# Fitting a nanobody to the strands and loops of a CARDB domain

A binder at this site on a Methanosarcina CARDB domain-containing protein faces mixed chemistry. Nonpolar side chains lie among acidic ones, and exposed backbone offers hydrogen bonds, so covering the greasy patches risks stripping water from their polar neighbours. All structures and binding effects described here are computed, and none has been measured.

Target sequence: MTPDEGEYSSVSVEDIEVKSLSEEYSTPSSEGKGDVLNVTACIINADKADSSALLILFELKNTDSSEPSSSREVATKNVELDSIKGRSMLYQSVQLTVPGPGTYDIDVFVSEEGKTPSTGLGMVFLVGEEGEVGTF

Starting nanobody: EVQLVESGGGLVQPGRSLTLSCAASGFTTGTFIMGWYRQAPGKQRELVAAIAGSVTEYADSVKGRFTISRDNAKNSIYLQMNSLRPEDTALYYCAAWTKRGFDLYYYWGQGTQVTVSS

Structure prediction before any mutation:
């Protein structure tokens, strides 16, 4: 599918928050060494009109410790939405499991049906030995 | 722009301690991880320790011996290296990384040499 260069979406990702749920959300920690993260994206529709259908893609990657400029995909999640009202924002959360302590990055894309996607947003974070999440 | 300046390397005897420092400047908005990498002759560069906020992570080979810390007032990070061994000999780099949009950016200092030998 070739995108039309004429019209860009006014729906964008404005912020990302990553939190650990290990303490509140029992994980099978001893089996997977994994922790569950709650990733919340703040998505805004800047247009006056309600949006078309949306696909929100969350991509979690683990940064390679020996090749710091490269990452490996760890998990993805999709969320489909019918619409975001004009001049409104929405907080959308997903849960993602990390395989263990390490350095990670998350990208959030939003695609509006029939339009050229706006730029998404990404962030880096650290997961500690107890599943805690650190950022600057 | 972002600049990282390391100091504190040197020649030390096995079993001794050394503290590396990294002064950072030029950071703007966004999230950052900071840390230390090292590269010994003939080996790949490896992450030694990372810090973001109050969270830390260490390579298995240095756990219990090395401690990374951050001084927010000075915008600096430190690596306290205790019980040094000859295999810790390497060029140590301060590093920081962040994302702008979807692009992952790494910033590196010039490195400071640590040599552990009799």
């Amino acid at each position: 599918m070739t995108p039309d260069e004429g019209e860009y979406s006014s729906v964008s990702v404005e912020d990302i928050e990553v939190k650990s749920l290990s303490e509140e959300y029992s994980t099978p920690s001893s089996e997977g060494k994994g922790d569950v993260l709650n990733v919340t994206a703040c998505i805004i529709n800047a247009d006056k009109a309600d949006s078309s259908a949306l696909l929100i893609l969350f991509e979690l990657k683990n940064t390679d410790s020996s090749e710091p400029s490269s990452s490996r995909e760890v998990a993805t999640k999709n969320v489909e939405l019918d619409s975001i009202k004009g001049r409104s924002m929405l907080y959308q959360s997903v849960q993602l499991t990390v395989p263990g302590p390490g350095t990670y990055d998350i990208d959030v894309f939003v695609s509006e049906e029939g339009k050229t996607p706006s730029t998404g947003l990404g962030m880096v974070f650290l997961v500690g030995e107890e599943g805690e999440v650190g950022t600057f | 722009e972002v600049q990282l300046v390391e100091s504190g390397g040197g020649l030390v005897q096995p079993g001794r301690s050394l503290t590396l420092s990294c002064a950072a400047s030029g950071f703007t908005t966004g999230t950052f991880i900071m840390g230390w990498y090292r590269q010994a002759p003939g080996k790949q560069r490896e992450l030694v320790a990372a810090i973001a906020g109050s969270v830390t992570e260490y390579a298995d080979s240095v756990k219990g011996r090395f401690t990374i810390s951050r001084d927010n007032a000075k915008n600096s990070i430190y690596l306290q290296m205790n019980s040094l061994r000859p295999e810790d000999t390497a060029l140590y780099y301060c590093a920081a990384w962040t994302k702008r949009g979807f692009d992952l950016y790494y910033y590196w200092g010039q490195g400071t040499q640590v040599t552990v030998s009799s």

Residues are numbered sequentially along each chain, without an antibody numbering scheme. Each round makes substitutions in the baseline, the best nanobody so far, and only an improvement is carried forward.

## CDR2 and CDR1 at the target's C-terminal end

Round 1 changes Val55 to Ile in CDR2, and the modelled interface holds steady. Either side chain rests against the target's Leu126, Glu132 and Gly134, so the extra carbon finds no new partner. A backbone hydrogen bond between binder Gly101 and target Gly122 disappears without evident cost. The baseline keeps Val.

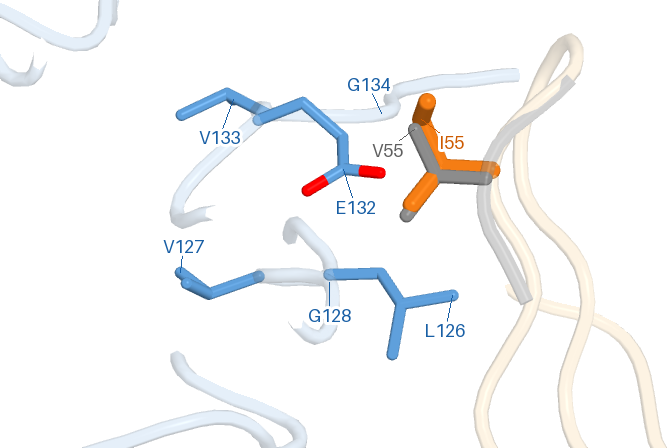
Val55 to Ile, with the old side chain gray, the new one orange, and target residues including Leu126, Glu132 and Gly134 blue. These views use one predicted model apiece and draw its polar contacts as dashes; only those that persist from model to model count as bonds in the text.

With Phe32 to Ile in CDR1, round 2 sees the modelled interface deteriorate. Ile still touches target Phe136, but a branched chain may meet that ring less well than another aromatic does. Elsewhere, binder Thr31 loses contact with target Thr135.

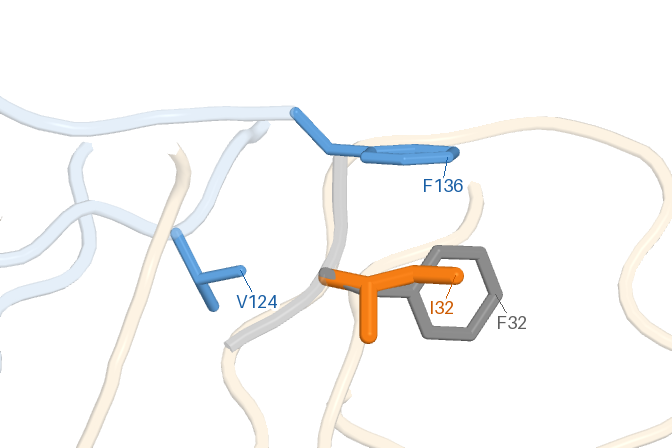
Phe32 to Ile beside target Val124 and Phe136.

## CDR3 and CDR1 across the strands

Round 3 takes Phe102 to Glu in CDR3, and the modelled interface deteriorates sharply, leaving no reliable pose. In the baseline, Phe lies against target Asp107, Phe109, Gly120 and Leu121. Glu probably both removes nonpolar cover and brings a repelling charge toward Asp107.

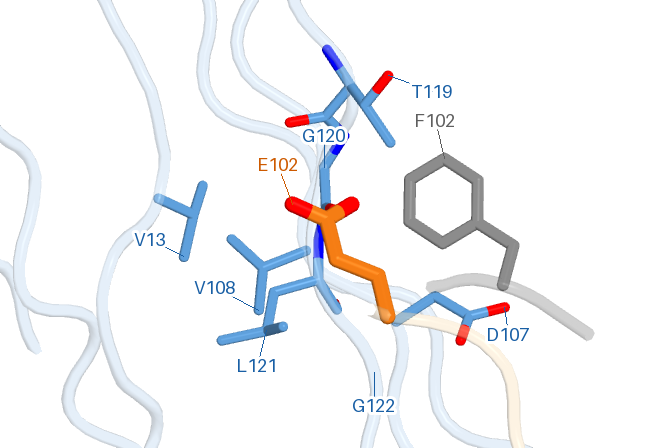
Phe102 to Glu, overlaid on the baseline pose near target Asp107, Gly120 and Leu121.

Thr31 to Ile in CDR1 follows in round 4. The modelled interface deteriorates severely, and the nanobody cannot be placed with confidence. Thr touches target Met123 and Thr135 and hydrogen-bonds to the backbone of Val124. Ile is larger and has no hydroxyl, which may make it a poor fit so close to polar backbone.

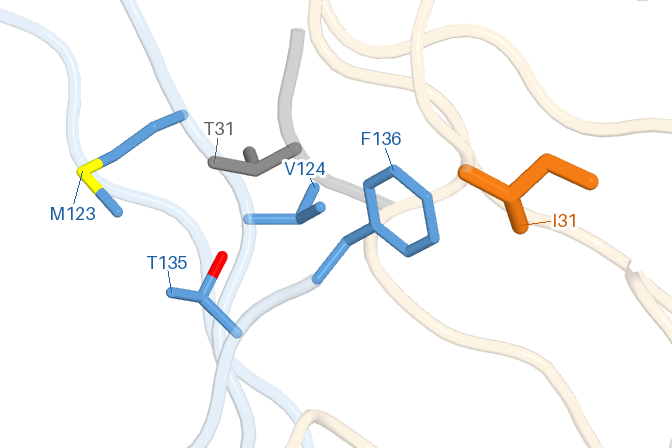
Thr31 to Ile, overlaid on the baseline pose near target Met123, Val124 and Thr135.

In round 5, Trp97 to Ile in CDR3 leaves the modelled interface about as good as before. Trp touches target Thr103, whereas Ile has no consistent partner, and binder Thr31 loses its hydrogen bond. New contacts, including binder Leu104 with target Thr63 and binder Tyr106 with target Ser65, may compensate.

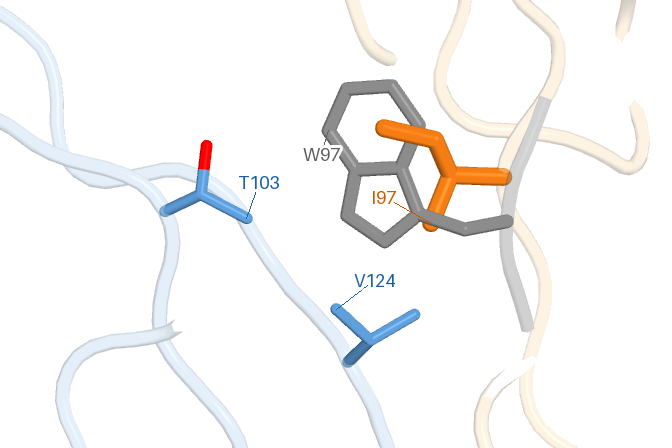
Trp97 to Ile beside target Thr103 and Val124.

Round 6 tries Trp97 to Leu, and the modelled interface again stays level. Leu touches target Val124 in place of Thr103, while binder Thr31 once more gives up its hydrogen bond. Trp stays, although its large ring appears dispensable. So does that bond, which suggests that bulk contributes to the result of round 4.

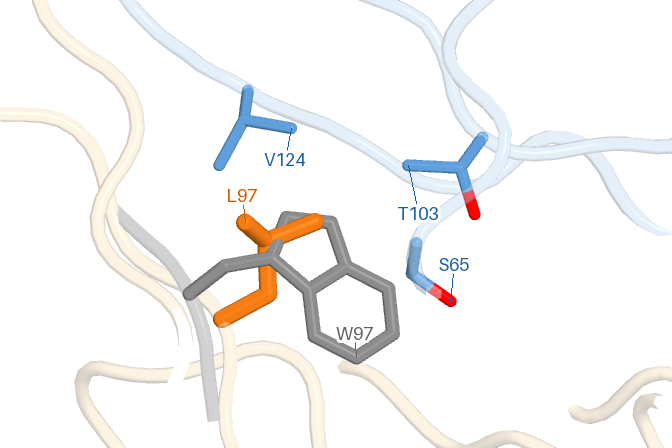
Trp97 to Leu beside target Ser65, Thr103 and Val124.

Round 7 combines Thr31 to Ser, Glu57 to Arg in CDR2, and Thr98 to Glu and Phe102 to Pro in CDR3. On balance, the modelled interface neither improves nor deteriorates. Ser31 keeps the hydrogen bond to target Val124, Arg57 forms a salt bridge with target Asp64, and Glu98 finds no lasting partner where Thr made little contact. Pro102 still meets target Phe109 and Gly120 and adds Thr119, but leaves Asp107 and Leu121. Gains may be cancelling losses, and none of these substitutions is kept.

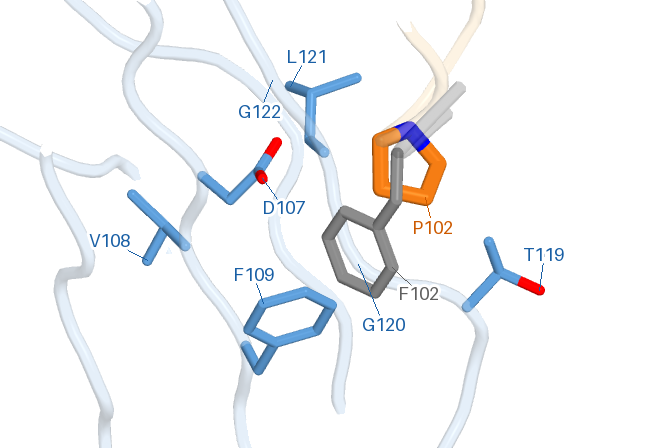
Phe102 to Pro beside target Phe109, Thr119 and Gly120.

When round 8 changes Lys99 to Asp in CDR3, the modelled interface deteriorates greatly and no dependable pose emerges. Lys lies along target Gly122, Met123 and Val124 and forms salt bridges with Asp105 and Asp107. Reversing its charge probably turns attraction to that acidic pair into repulsion.

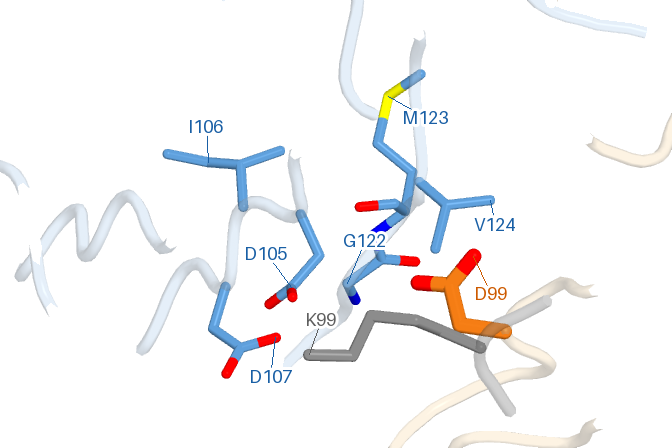
Lys99 to Asp, overlaid on the baseline pose near target Asp105 and Asp107.

Round 9 changes Phe102 to Ser, and the modelled interface deteriorates steeply, with the pose left uncertain. Ser is uncharged, so repulsion cannot be the whole explanation at this position. Together with the Glu and Pro variants, this suggests that the patch around target Phe109 and Gly120 needs nonpolar cover.

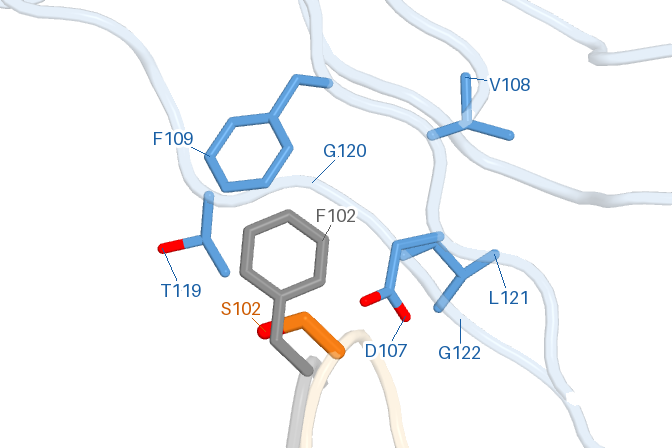
Phe102 to Ser, overlaid on the baseline pose near target Phe109, Gly120 and Leu121.

Lys99 to Val, in round 10, also makes the modelled interface deteriorate sharply, with no trustworthy placement. Val adds no negative charge, but it lacks both the reach of Lys and its ability to pair with target Asp105 and Asp107. Simply avoiding repulsion is apparently not enough.

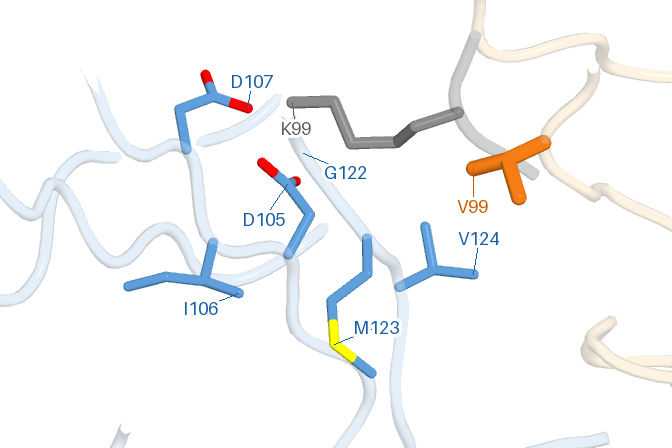
Lys99 to Val, overlaid on the baseline pose near target Asp105, Asp107 and Val124.

## CDR1 beside the terminal phenylalanine

Round 11 changes Phe32 to Tyr, and the modelled interface improves. Tyr keeps the contact with target Phe136, and the two residues now share a backbone-to-backbone hydrogen bond. The added hydroxyl does not make that bond, so it may act indirectly, through the seating of the loop. Given the Ile result, an aromatic ring seems preferred here. Tyr32 joins the baseline.

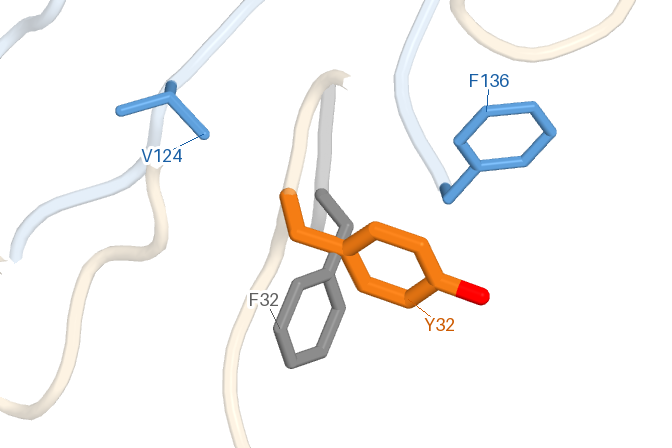
Phe32 to Tyr beside target Val124 and Phe136.

## The CDRs across the binding face

Round 12 brings together Thr31 to Glu, Val55 to Tyr, Lys99 to Glu and, also in CDR3, Tyr106 to Gln. The modelled interface deteriorates severely, and no pose is convincing. In the baseline, Thr31 and Tyr106 hydrogen-bond to the target backbone at Val124 and Pro68 respectively, and Val55 leans on target Leu126. Glu99 facing the target's aspartates is a likely culprit, given round 8, but the separate effects cannot be untangled.

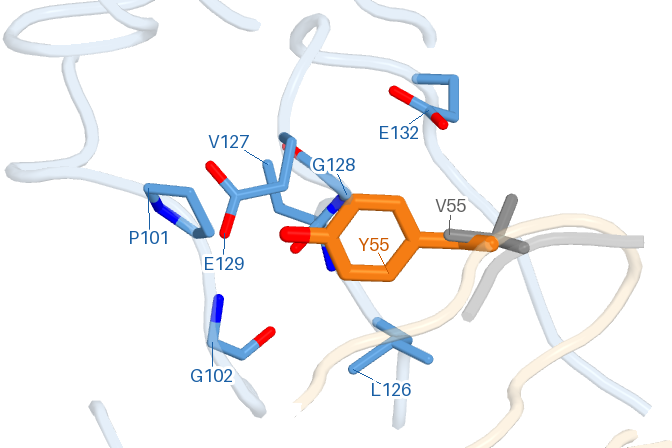
Val55 to Tyr, overlaid on the baseline pose near target Leu126, Glu129 and Glu132.

Round 13 combines Thr31 to Ser, Glu57 to Tyr, Phe102 to Leu and Tyr106 to Thr, and the modelled interface improves. Ser31 preserves the hydrogen bond to target Val124. Tyr57 removes a negative charge near target Glu129 and extends its contact from Leu126 to Pro101 and Gly102. Leu102 meets the same residues as Phe, suggesting that a ring is optional there.

The smaller Thr106 stays against target Pro68 but hydrogen-bonds to the backbone of Ser69 instead. In the binder's framework, Arg45 gains a salt bridge to target Glu67 and a hydrogen bond to the backbone of Ser66. No single substitution can take the credit, and all four enter the baseline.

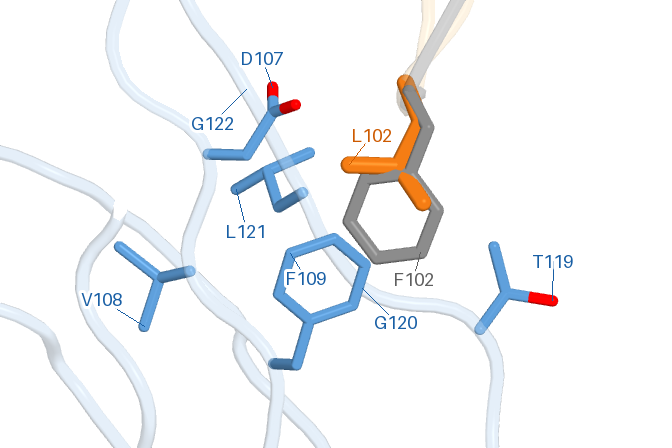
Phe102 to Leu beside target Asp107, Phe109, Gly120 and Leu121.

After Gly53 to Asn in CDR2, in round 14, the modelled interface is essentially no better or worse. Gly only grazes target Thr135 and Phe136, whereas Asn hydrogen-bonds to the backbone of the former and rests on the latter. The added contacts do not explain the flat result, though the cost of taking an amide out of water might offset them. Gly stays.

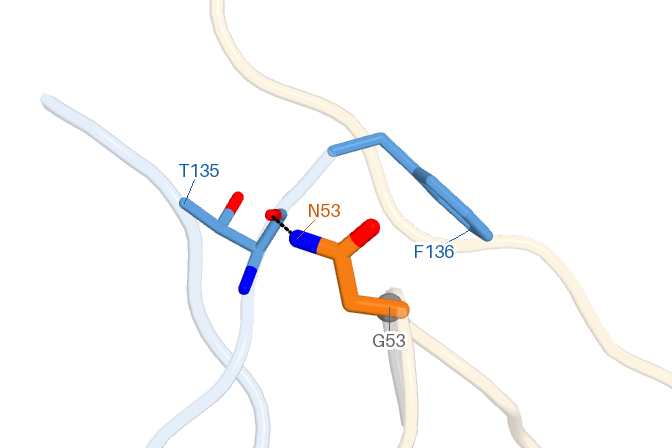
Gly53 to Asn beside target Thr135 and Phe136.

## CDR3 between the strands and the Pro68 loop

Round 15 makes Thr56 to Ala in CDR2, along with Trp97 to Pro, Thr98 to Asp and Gly101 to Ser in CDR3. The modelled interface deteriorates greatly, and the binding pose is unresolved. Both threonines are marginal contacts in the baseline, while Trp97 meets target Pro68, Thr103 and Val124, and Gly101 bonds to the backbone of target Gly122. Adding Pro and removing Gly both restrict backbone shape, so CDR3 may be distorted, although no substitution is isolated here.

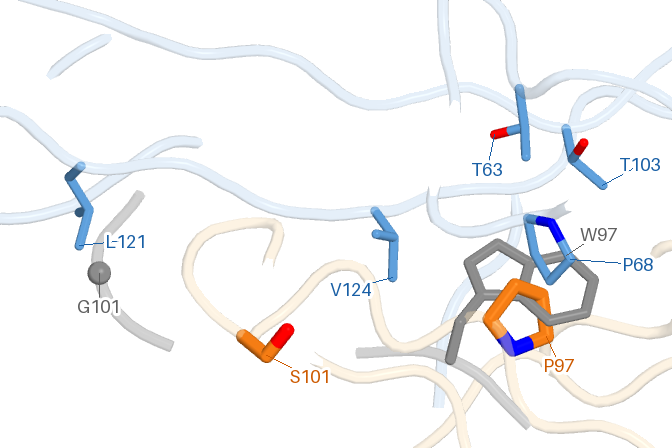
Trp97 to Pro and Gly101 to Ser, overlaid on the baseline pose near target Pro68, Thr103, Leu121 and Val124.

In round 16, Leu104 to Met in CDR3 improves the modelled interface. Leu touches only target Ser69, while Met also reaches Pro68, Asp105 and Val124. Its longer, flexible chain plausibly fills the space between the target's loop and strands. Binder Tyr37 and Trp108 gain contact with target Glu67, though binder Thr106 loses its hydrogen bond to target Ser69. Met104 is kept.

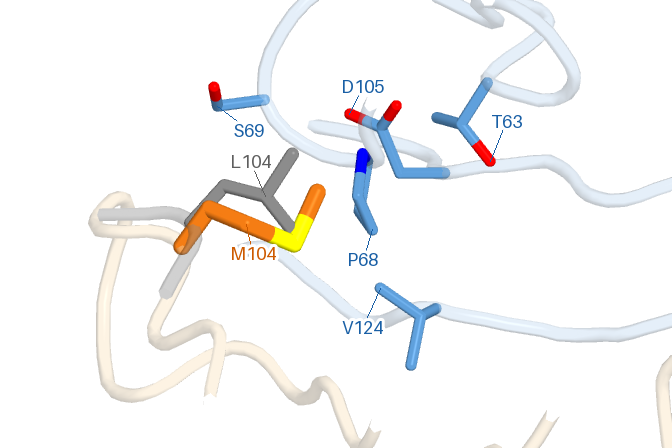
Leu104 to Met beside target Pro68, Ser69, Asp105 and Val124.

## The whole interface

The best design carries Thr31 to Ser, Phe32 to Tyr, Glu57 to Tyr, Phe102 to Leu, Leu104 to Met and Tyr106 to Thr. Its modelled interface is far better than that of the starting nanobody and is predicted with confidence.

Final nanobody: EVQLVESGGGLVQPGRSLTLSCAASGFTTGSYIMGWYRQAPGKQRELVAAIAGSVTYYADSVKGRFTISRDNAKNSIYLQMNSLRPEDTALYYCAAWTKRGLDMYTYWGQGTQVTVSS

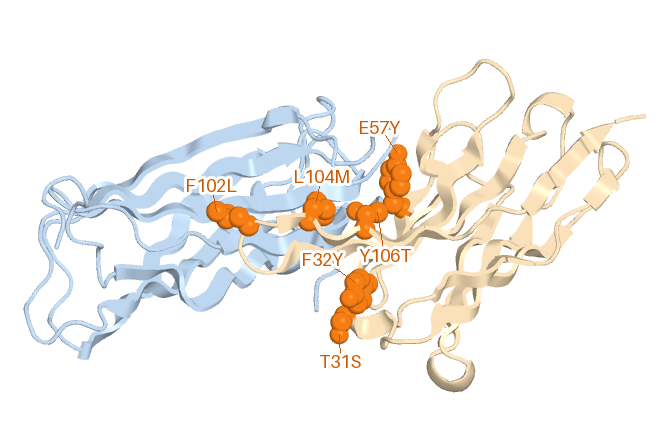
The whole final complex, with the target pale blue, the binder pale orange, and side chains that differ from the start shown as orange spheres.

The predictions favor a binder anchored through CDR3, with a long, positive Lys99 against target Asp105 and Asp107, and a nonpolar residue at 102, such as Phe or Leu, over target Phe109, Gly120 and Leu121. They also favor Met at binder position 104 to span loop and strands, a small hydroxyl-bearing residue at 31, and an aromatic, preferably Tyr, at 32.

Around these, binder Ala50, Ala52, Val55 and Tyr57 cover target Leu126, while framework Tyr37, Arg45 and Trp108 meet the target's loop from Ser66 to Pro68. Tyr57 and Thr106 are supported only as part of a group. Ile at 55, Asn at 53, and Ile or Leu at 97 are tolerated without predicted gain.

The predictions argue against an acidic or short nonpolar residue at 99, an acidic or small polar one at 102, and Ile at 31 or 32. Less certainly, they also disfavor substitutions that constrain the CDR3 backbone at 97 and 101.